The starting design was an antibody Fv whose heavy chain (HC) and light chain (LC) sat over a loop-rich face of the target, the protein with UniProt accession Q58428.

Target sequence: SGGKDINYIEVNYEIKKGSLFPPGFVDCNENISYNDEVVLIKDDTFLGIGRALMSGFEMKKAKHGALVNIRNVKS

Starting design: VH: QITLKESGPTLVKPTQTLTLTCSFSGFSLTTSGMGVGWIRQPPGKALEWLALIDWDDDKYHTTSLKTRLTISKDTSKNQVVLTMTNMDPVDTATYYCAREYYDFWSGPYYFDYWGQGTTVTVSS VL: ELVLTQPPSVSAAPGQKVTISCSGSSSNIGNNYVSWYQQLPGTAPKLLIYENNKRPSGIPDRFSGSKSGTSATLGITGLQTGDEADYYCGTWDSYLSVYVFGGGTELTVL

Here is the predicted structure of the unmutated complex.
């Protein structure tokens, strides 16, 4: 797939398996849908893979609750 | 010492609008991570979460009642107000306000302090 | 609508152990912290367990919480008649953007 159509989520910290909460979120592809596979990045570096717990549009405004189930972290 | 107390009418007629006030002390809604929520409990039935307002003035409402609920705050008075339109006898319940504490970095939130509740009866 | 499912009632003799389950989904229990609330007859609910398994000050260690997958469990050992109450699980649901309580479990100590 092309770079702009990737289901990316930009984060501000080095992630671990578990849940991404709003303070760690920076930006994302707003077209992500609930339950999509997503790639987590920081400073254009791939960090891991997760599953969306809401749409990308909702992620951009969420203040409560986990945004992503982080399933795999690059070692 | 953290306390919350509900106030408002105890009897309303069907179709009327209910306005409840939560007055609290010992914390401020200007503090990051603080919120106040409303929960009701019909006689003999389960707890039902209704609405929440946080320090950043973000508001959340239970889906089934979203069009009937309005929640607001006055941070200078340490008050949160819930308004519920078009009351019906099935809305008879004890209404609680409770503090939600939210840890931004780890993500936990829970209702750690509750008011005593106020019973609202909806009847002709 | 009950997003979180609990048994309606449980019972056991004084001194015994019970567990109360709470079943949900990945958007709630699976990825968000679970709390448990105790409601003694005629009183407001009280926080019993937070962050899945932590106890507030004043809650004895015979109350415990755990979570596996999309299910959470409250454990109570050394049952006392004063434990007769309704117990509710609660958590945030990320997909629905609401807080949800379970339907409650009535504990009877016989």
């Amino acid at each position: 797939s092309g770079g702009k159509d990737i289901n990316y989520i930009e984060v501000n910290y080095e992630i671990k398996k578990g849940s991404l909460f709003p303070p760690g979120f920076v930006d994302c592809n707003e077209n992500i849908s609930y339950n999509d596979e997503v790639v987590l990045i920081k400073d254009d570096t791939f960090l891991g893979i997760g599953r969306a717990l809401m749409s990308g549009f909702e992620m951009k405004k969420a203040k409560h609750g986990a945004l992503v189930n982080i399933r795999n972290v690059k070692s | 010492q953290i306390t919350l107390k509900e106030s408002g009418p105890t009897l309303v007629k069907p179709t009327q609008t209910l306005t409840l006030t939560c007055s609290f002390s010992g914390f401020s809604l200007t503090t990051s991570g603080m919120g106040v929520g409303w929960i009701r409990q019909p006689p003999g039935k389960a707890l039902e979460w209704l609405a929440l307002i946080d320090w950043d003035d973000d508001k959340y409402h239970t889906t089934s009642l979203k069009t009937r609920l309005t929640i607001s705050k006055d941070t200078s008075k340490n008050q949160v107000v819930l308004t519920m339109t078009n009351m019906d006898p099935v809305d008879t319940a004890t209404y609680y306000c409770a503090r939600e504490y939210y840890d931004f970095w780890s993500g936990p939130y829970y209702f750690d302090y509750w008011g005593q509740g106020t019973t609202v009866t909806v009847s002709s | 609508e009950l997003v979180l499912t609990q048994p309606p009632s449980v019972s056991a003799a004084p001194g015994q152990k019970v567990t109360i389950s709470c079943s949900g989904s990945s958007s709630n229990i699976g990825n968000n912290y679970v709390s448990w609330y105790q409601q003694l007859p005629g009183t407001a609910p009280k926080l019993l367990i937070y962050e899945n398994n932590k106890r507030p000050s004043g809650i004895p260690d015979r109350f415990s919480g755990s979570k596996s997958g999309t299910s959470a469990t409250l454990g109570i050992t050394g049952l006392q008649t004063g434990d007769e109450a309704d117990y509710y699980c609660g958590t945030w649901d990320s997909y629905l953007s609401v807080y949800v309580f379970g339907g409650g479990t009535e504990l009877t100590v016989l």

Residues are numbered sequentially along each chain. Every structure and outcome here was computed, and none was measured in a laboratory.

CDR-H2 lay against target K63 and H64, with HC D56 forming a salt bridge to the lysine. In CDR-H3, HC F104 and W105 rested on target P23. LC N31 hydrogen-bonded to target S19, LC N32 and S94 to the backbone of target A66, and LC W92 covered target H64 and G65.

The first candidate changed HC W to R at position 105 and S to W at 106, plus LC N to Y at 31 and W to G at 92. Predicted affinity was far lower. No reliable pose emerged, but losing the LC N31 hydrogen bonds and two interface tryptophans plausibly removed too much support.

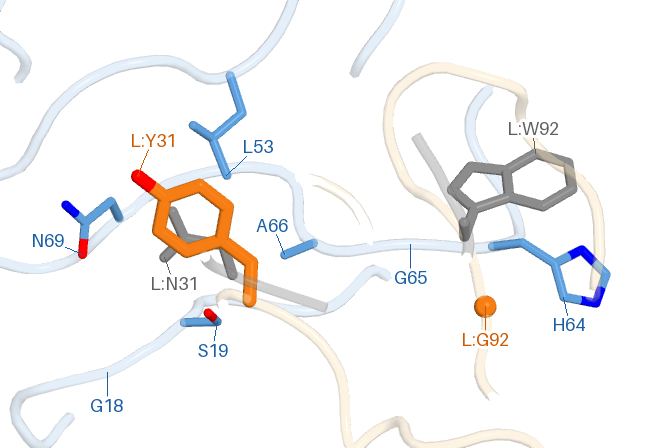
LC N to Y at 31 and W to G at 92 near target S19 and H64, with old side chains gray, new ones orange and target residues blue. In every panel, a dashed line is a polar contact in that particular model; some don't hold up in repeat predictions, and the text doesn't count them.

Next came HC D to H at position 54 and Y to W at 102. Computed binding fell sharply. The original residues had touched target H64 and K63, respectively. Larger rings may have crowded that loop, though the pose was too uncertain to tell.

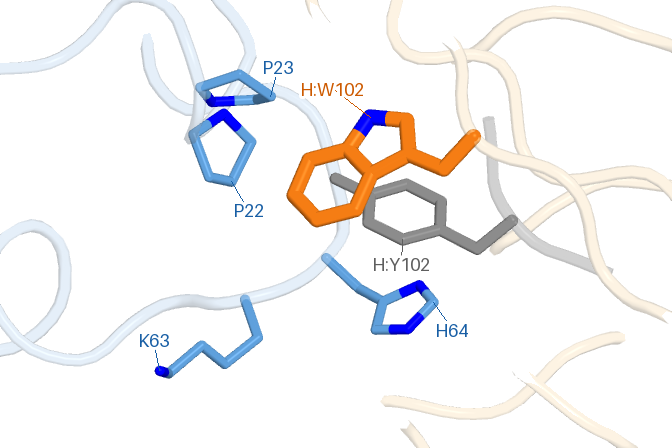
HC Y to W at 102, with target K63 and H64.

Four HC mutations followed in CDR-H3: P to S at position 108, Y to D at 109, Y to A at 110 and Y to I at 113. Predicted affinity was higher, and this became the running best. Only HC Y109 had made steady contact, against target H64 and G65. The smaller aspartate just grazed the histidine, while HC E100 gained a hydrogen bond to it, suggesting that polar partners suited this site.

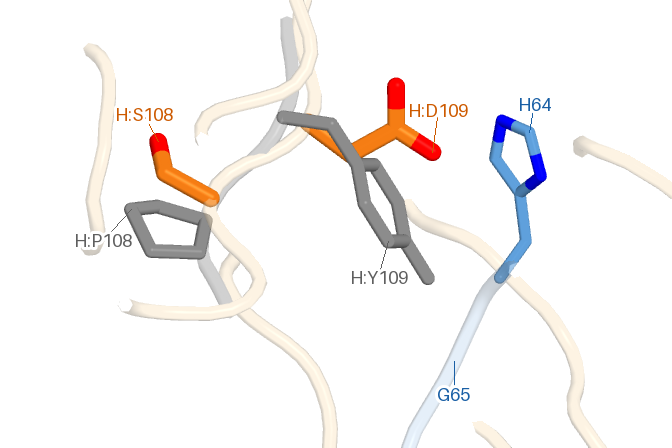
HC Y to D at 109 and P to S at 108, with target H64 and G65.

Another candidate combined HC S to Y at position 106 with LC N to Y at 31, N to K at 32 and Y to A at 95. It scored far below the running best and could not be placed reliably. Both hydrogen-bonding CDR-L1 asparagines were gone, as was the ring against target Y34, and any of these could have mattered.

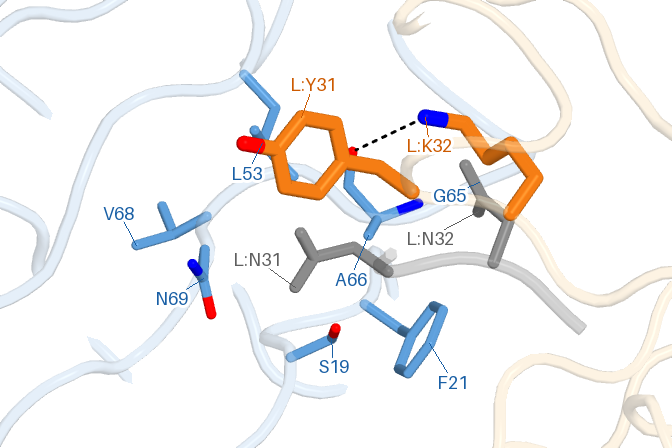
LC N to Y at 31 and N to K at 32, with target S19, A66 and N69.

The LC then took G to Y at position 30, E to D at 51, L to K at 96, S to R at 97 and V to A at 98. Computed binding rose slightly, and all five were kept. None of the old residues had steady target contact. Now LC R97 formed a salt bridge with target E58 and LC Y30 leaned on target N69, a wider footprint that may explain the gain.

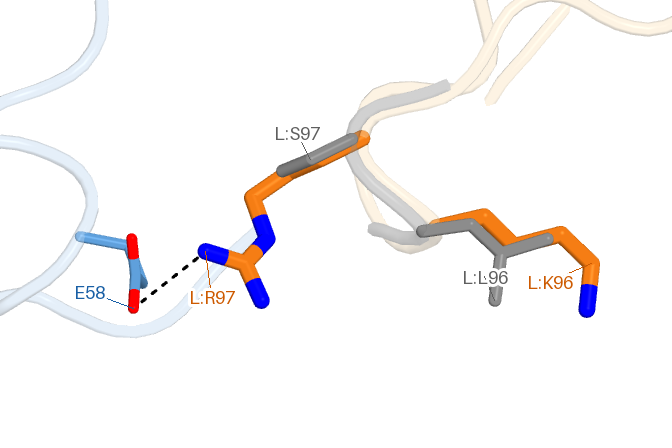
LC S to R at 97 and L to K at 96, with target E58.

Pairing HC W to F at position 55 with LC Y to E at 30 gave a slightly better predicted binder, the new running best. HC 55 stayed off the target, and LC E30 only brushed target N69. HC D109 gained a hydrogen bond to target H64, perhaps outweighing the contacts that CDR-H3 lost with target K63 and P22.

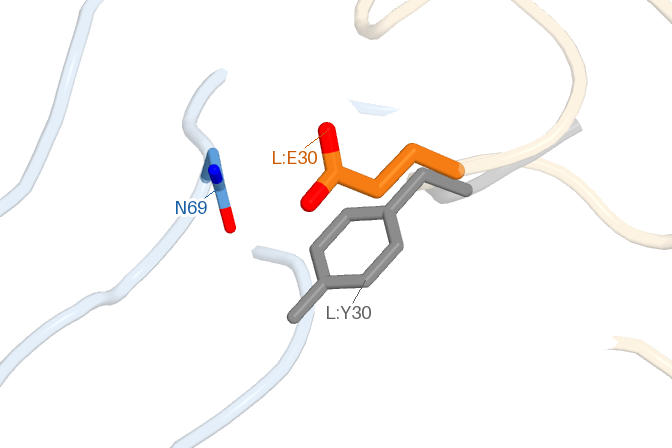
LC Y to E at 30, with target N69.

With HC L to Q at position 52, LC S to W at 94 and LC Y to M at 95, predicted affinity was far lower. No dependable pose remained. Tryptophan may not have fitted where the small serine had bonded to the backbone of target A66, and methionine removed the aromatic partner of target Y34.

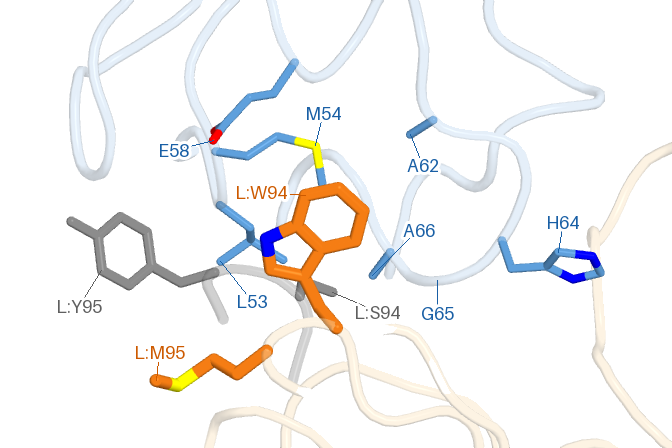
LC S to W at 94 and Y to M at 95, with target L53 and A66.

An exchange of HC aromatics, F to Y at position 55, F to W at 104 and W to Y at 105, scored slightly above the running best and replaced it. HC F104 had been only skimming the target, whereas the broader tryptophan packed against target P22, P23 and K63. HC Y105 kept the contact with target P23. Proline rings offer good surfaces for aromatics, which may account for the gain.

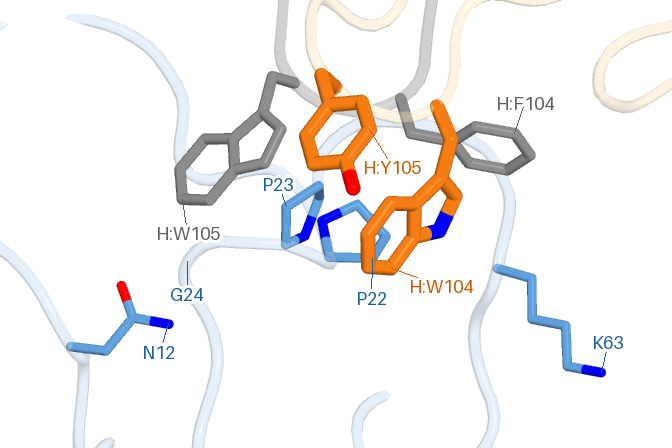
HC F to W at 104 and W to Y at 105, with target P22, P23 and K63.

The same HC sites then took Y to H at position 55, W to F at 104 and Y to W at 105. Computed binding held about level, so the running best stood. HC 104 lost target K63, but both prolines stayed covered, suggesting that several ring combinations could serve.

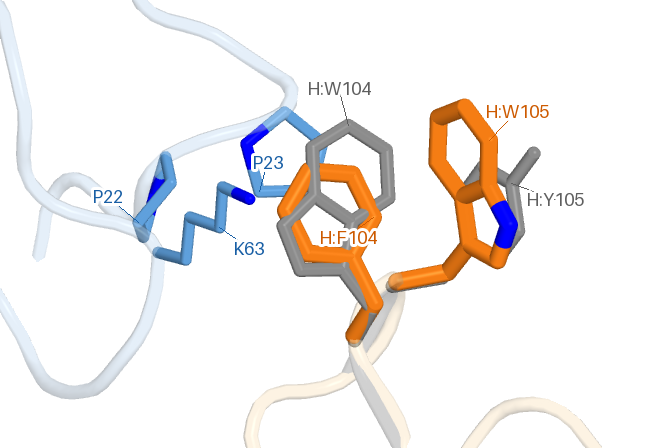
HC W to F at 104 and Y to W at 105, with target P22, P23 and K63.

Changing HC W to Y at position 104 and Y to R at 105 left predicted affinity about the same, and neither was kept. Packing on the prolines loosened, while LC Y33 settled against target F21, possibly compensating.

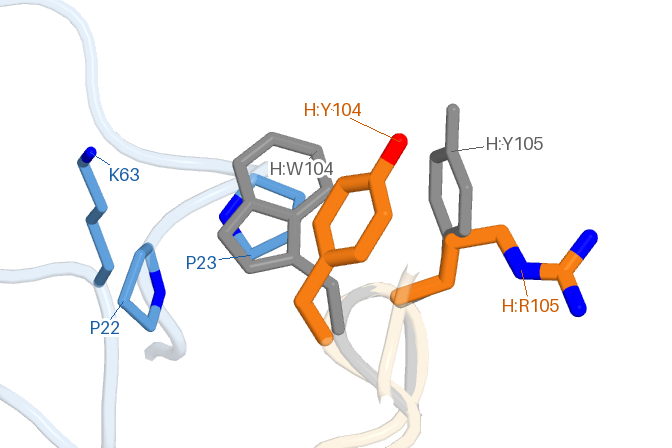
HC W to Y at 104 and Y to R at 105, with target P22, P23 and K63.

The next candidate, HC D to Y at position 56 with LC E to T at 30, was a far poorer predicted binder. Neutral tyrosine could not keep the salt bridge to target K63, and a second bridge to that lysine, from HC D58, also vanished. LC 30 gave up only a glancing contact, so lost charge pairing seemed the likelier cause.

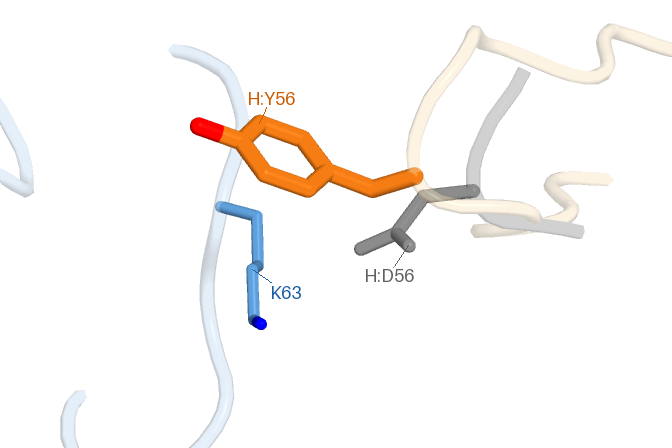
HC D to Y at 56, with target K63.

After HC E to L at position 100 and Y to D at 102, computed binding went down slightly. Leucine could not hydrogen-bond to target H64, and the short aspartate lost the tyrosine's packing on that histidine and its bond to the target G65 backbone. New histidine contacts from HC L52 and D54 may have softened the loss.

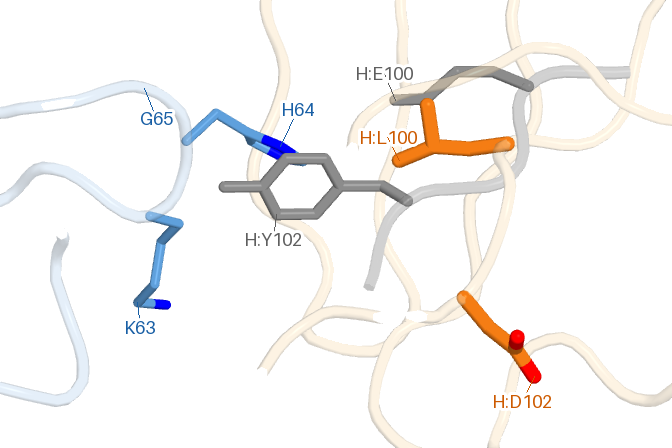
HC Y to D at 102 and E to L at 100, with target K63, H64 and G65.

HC W to Y at position 104 was then combined with LC K to R at 96 and A to G at 98. Predicted affinity was slightly higher, making this the running best. Tyrosine covered target P22, P23 and K63 as tryptophan had, and neither LC site made steady contact, so the contacts did not explain the gain.

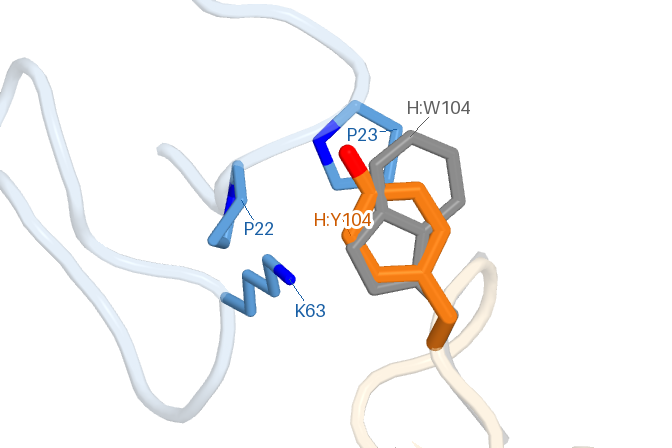
HC W to Y at 104, with target P22, P23 and K63.

A lone mutation, HC E to Q at position 100, scored about level with the running best and was not kept. The hydrogen bond to target H64 faded to a light touch, suggesting that it was dispensable in this design.

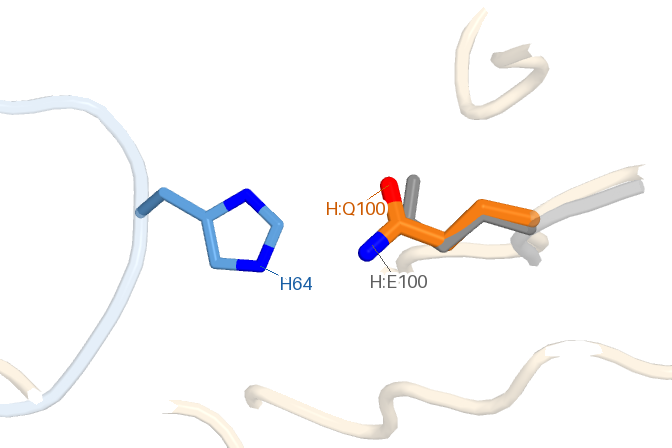
HC E to Q at 100, with target H64.

LC E to D at position 30 left computed binding essentially unchanged, and glutamate stayed. Both acids merely grazed target N69, so their length appeared to matter little.

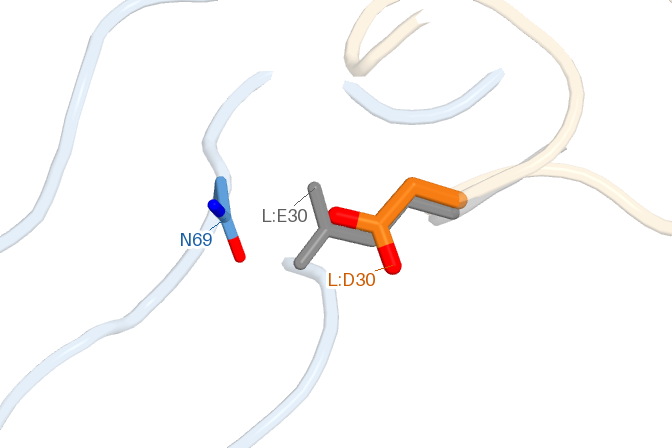
LC E to D at 30, with target N69.

A candidate with HC D to Y at position 56, HC G to I at 107 and LC E to Y at 30 scored far below the running best. Isoleucine added packing on target F21 and P23, and LC Y30 on target N69. However, the HC D56 salt bridge disappeared again, along with some CDR-H3 contacts. Extra packing apparently could not repay those losses.

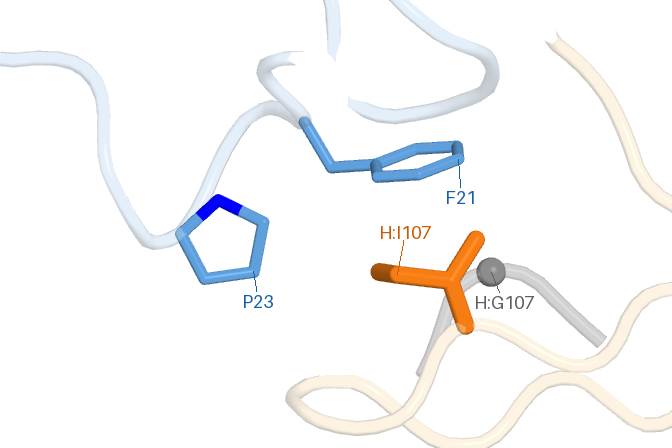
HC G to I at 107, with target F21 and P23.

HC Y to W at position 102 with LC G to A at 98 gave a slightly poorer predicted binder. Tryptophan lay against target K63 and H64 but lost the tyrosine's hydrogen bond to the target G65 backbone, and HC D109 lost its bond to the histidine. LC 98 stayed out of steady contact, so these polar losses were a plausible cause.

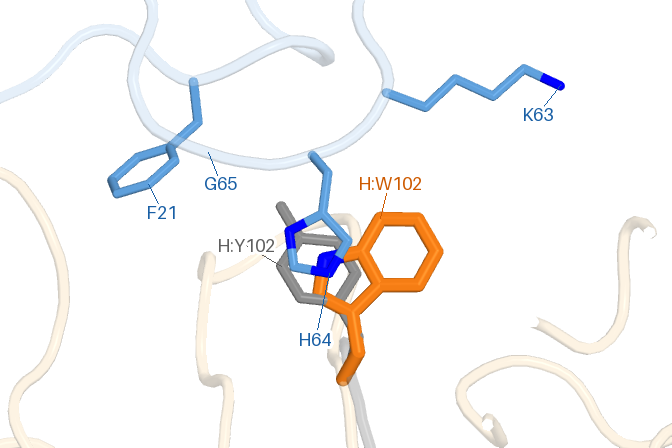
HC Y to W at 102, with target K63, H64 and G65.

The best design overall was the candidate that added HC Y104, LC R96 and LC G98 to the mutations already kept. Its predicted affinity was far higher than that of the start, and its interface was modelled with confidence.

Final design: VH: QITLKESGPTLVKPTQTLTLTCSFSGFSLTTSGMGVGWIRQPPGKALEWLALIDYDDDKYHTTSLKTRLTISKDTSKNQVVLTMTNMDPVDTATYYCAREYYDYYSGSDAFDIWGQGTTVTVSS VL: ELVLTQPPSVSAAPGQKVTISCSGSSSNIENNYVSWYQQLPGTAPKLLIYDNNKRPSGIPDRFSGSKSGTSATLGITGLQTGDEADYYCGTWDSYRRGYVFGGGTELTVL

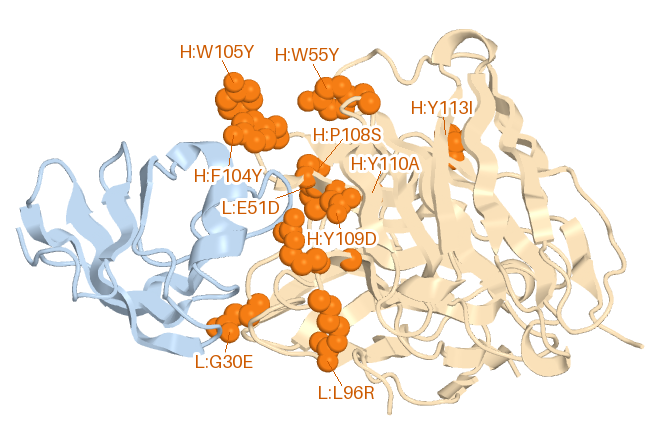
The final complex, with the target pale blue, the binder pale orange and side chains that differ from the start as orange spheres.

The predictions favored acidic side chains at HC 56 and 58 facing target K63. Around target H64 and G65, they favored hydrogen bonds from HC Y102 and D109 beside the packing of LC W92, while HC 100 accepted glutamine as well as glutamate. Aromatics at HC 104 and 105 suited target P22 and P23, though this patch tolerated variety. The best predicted binders kept small polar residues at LC 31, 32 and 94 for target S19 and A66, a tyrosine at LC 95 for target Y34, and an arginine at LC 97 near target E58, although that arginine was never tested alone. The changes to avoid were trading the HC D56 charge for a ring and putting bulky residues in place of the small LC hydrogen bonders. These always came with other mutations, but every candidate carrying one had far lower predicted affinity.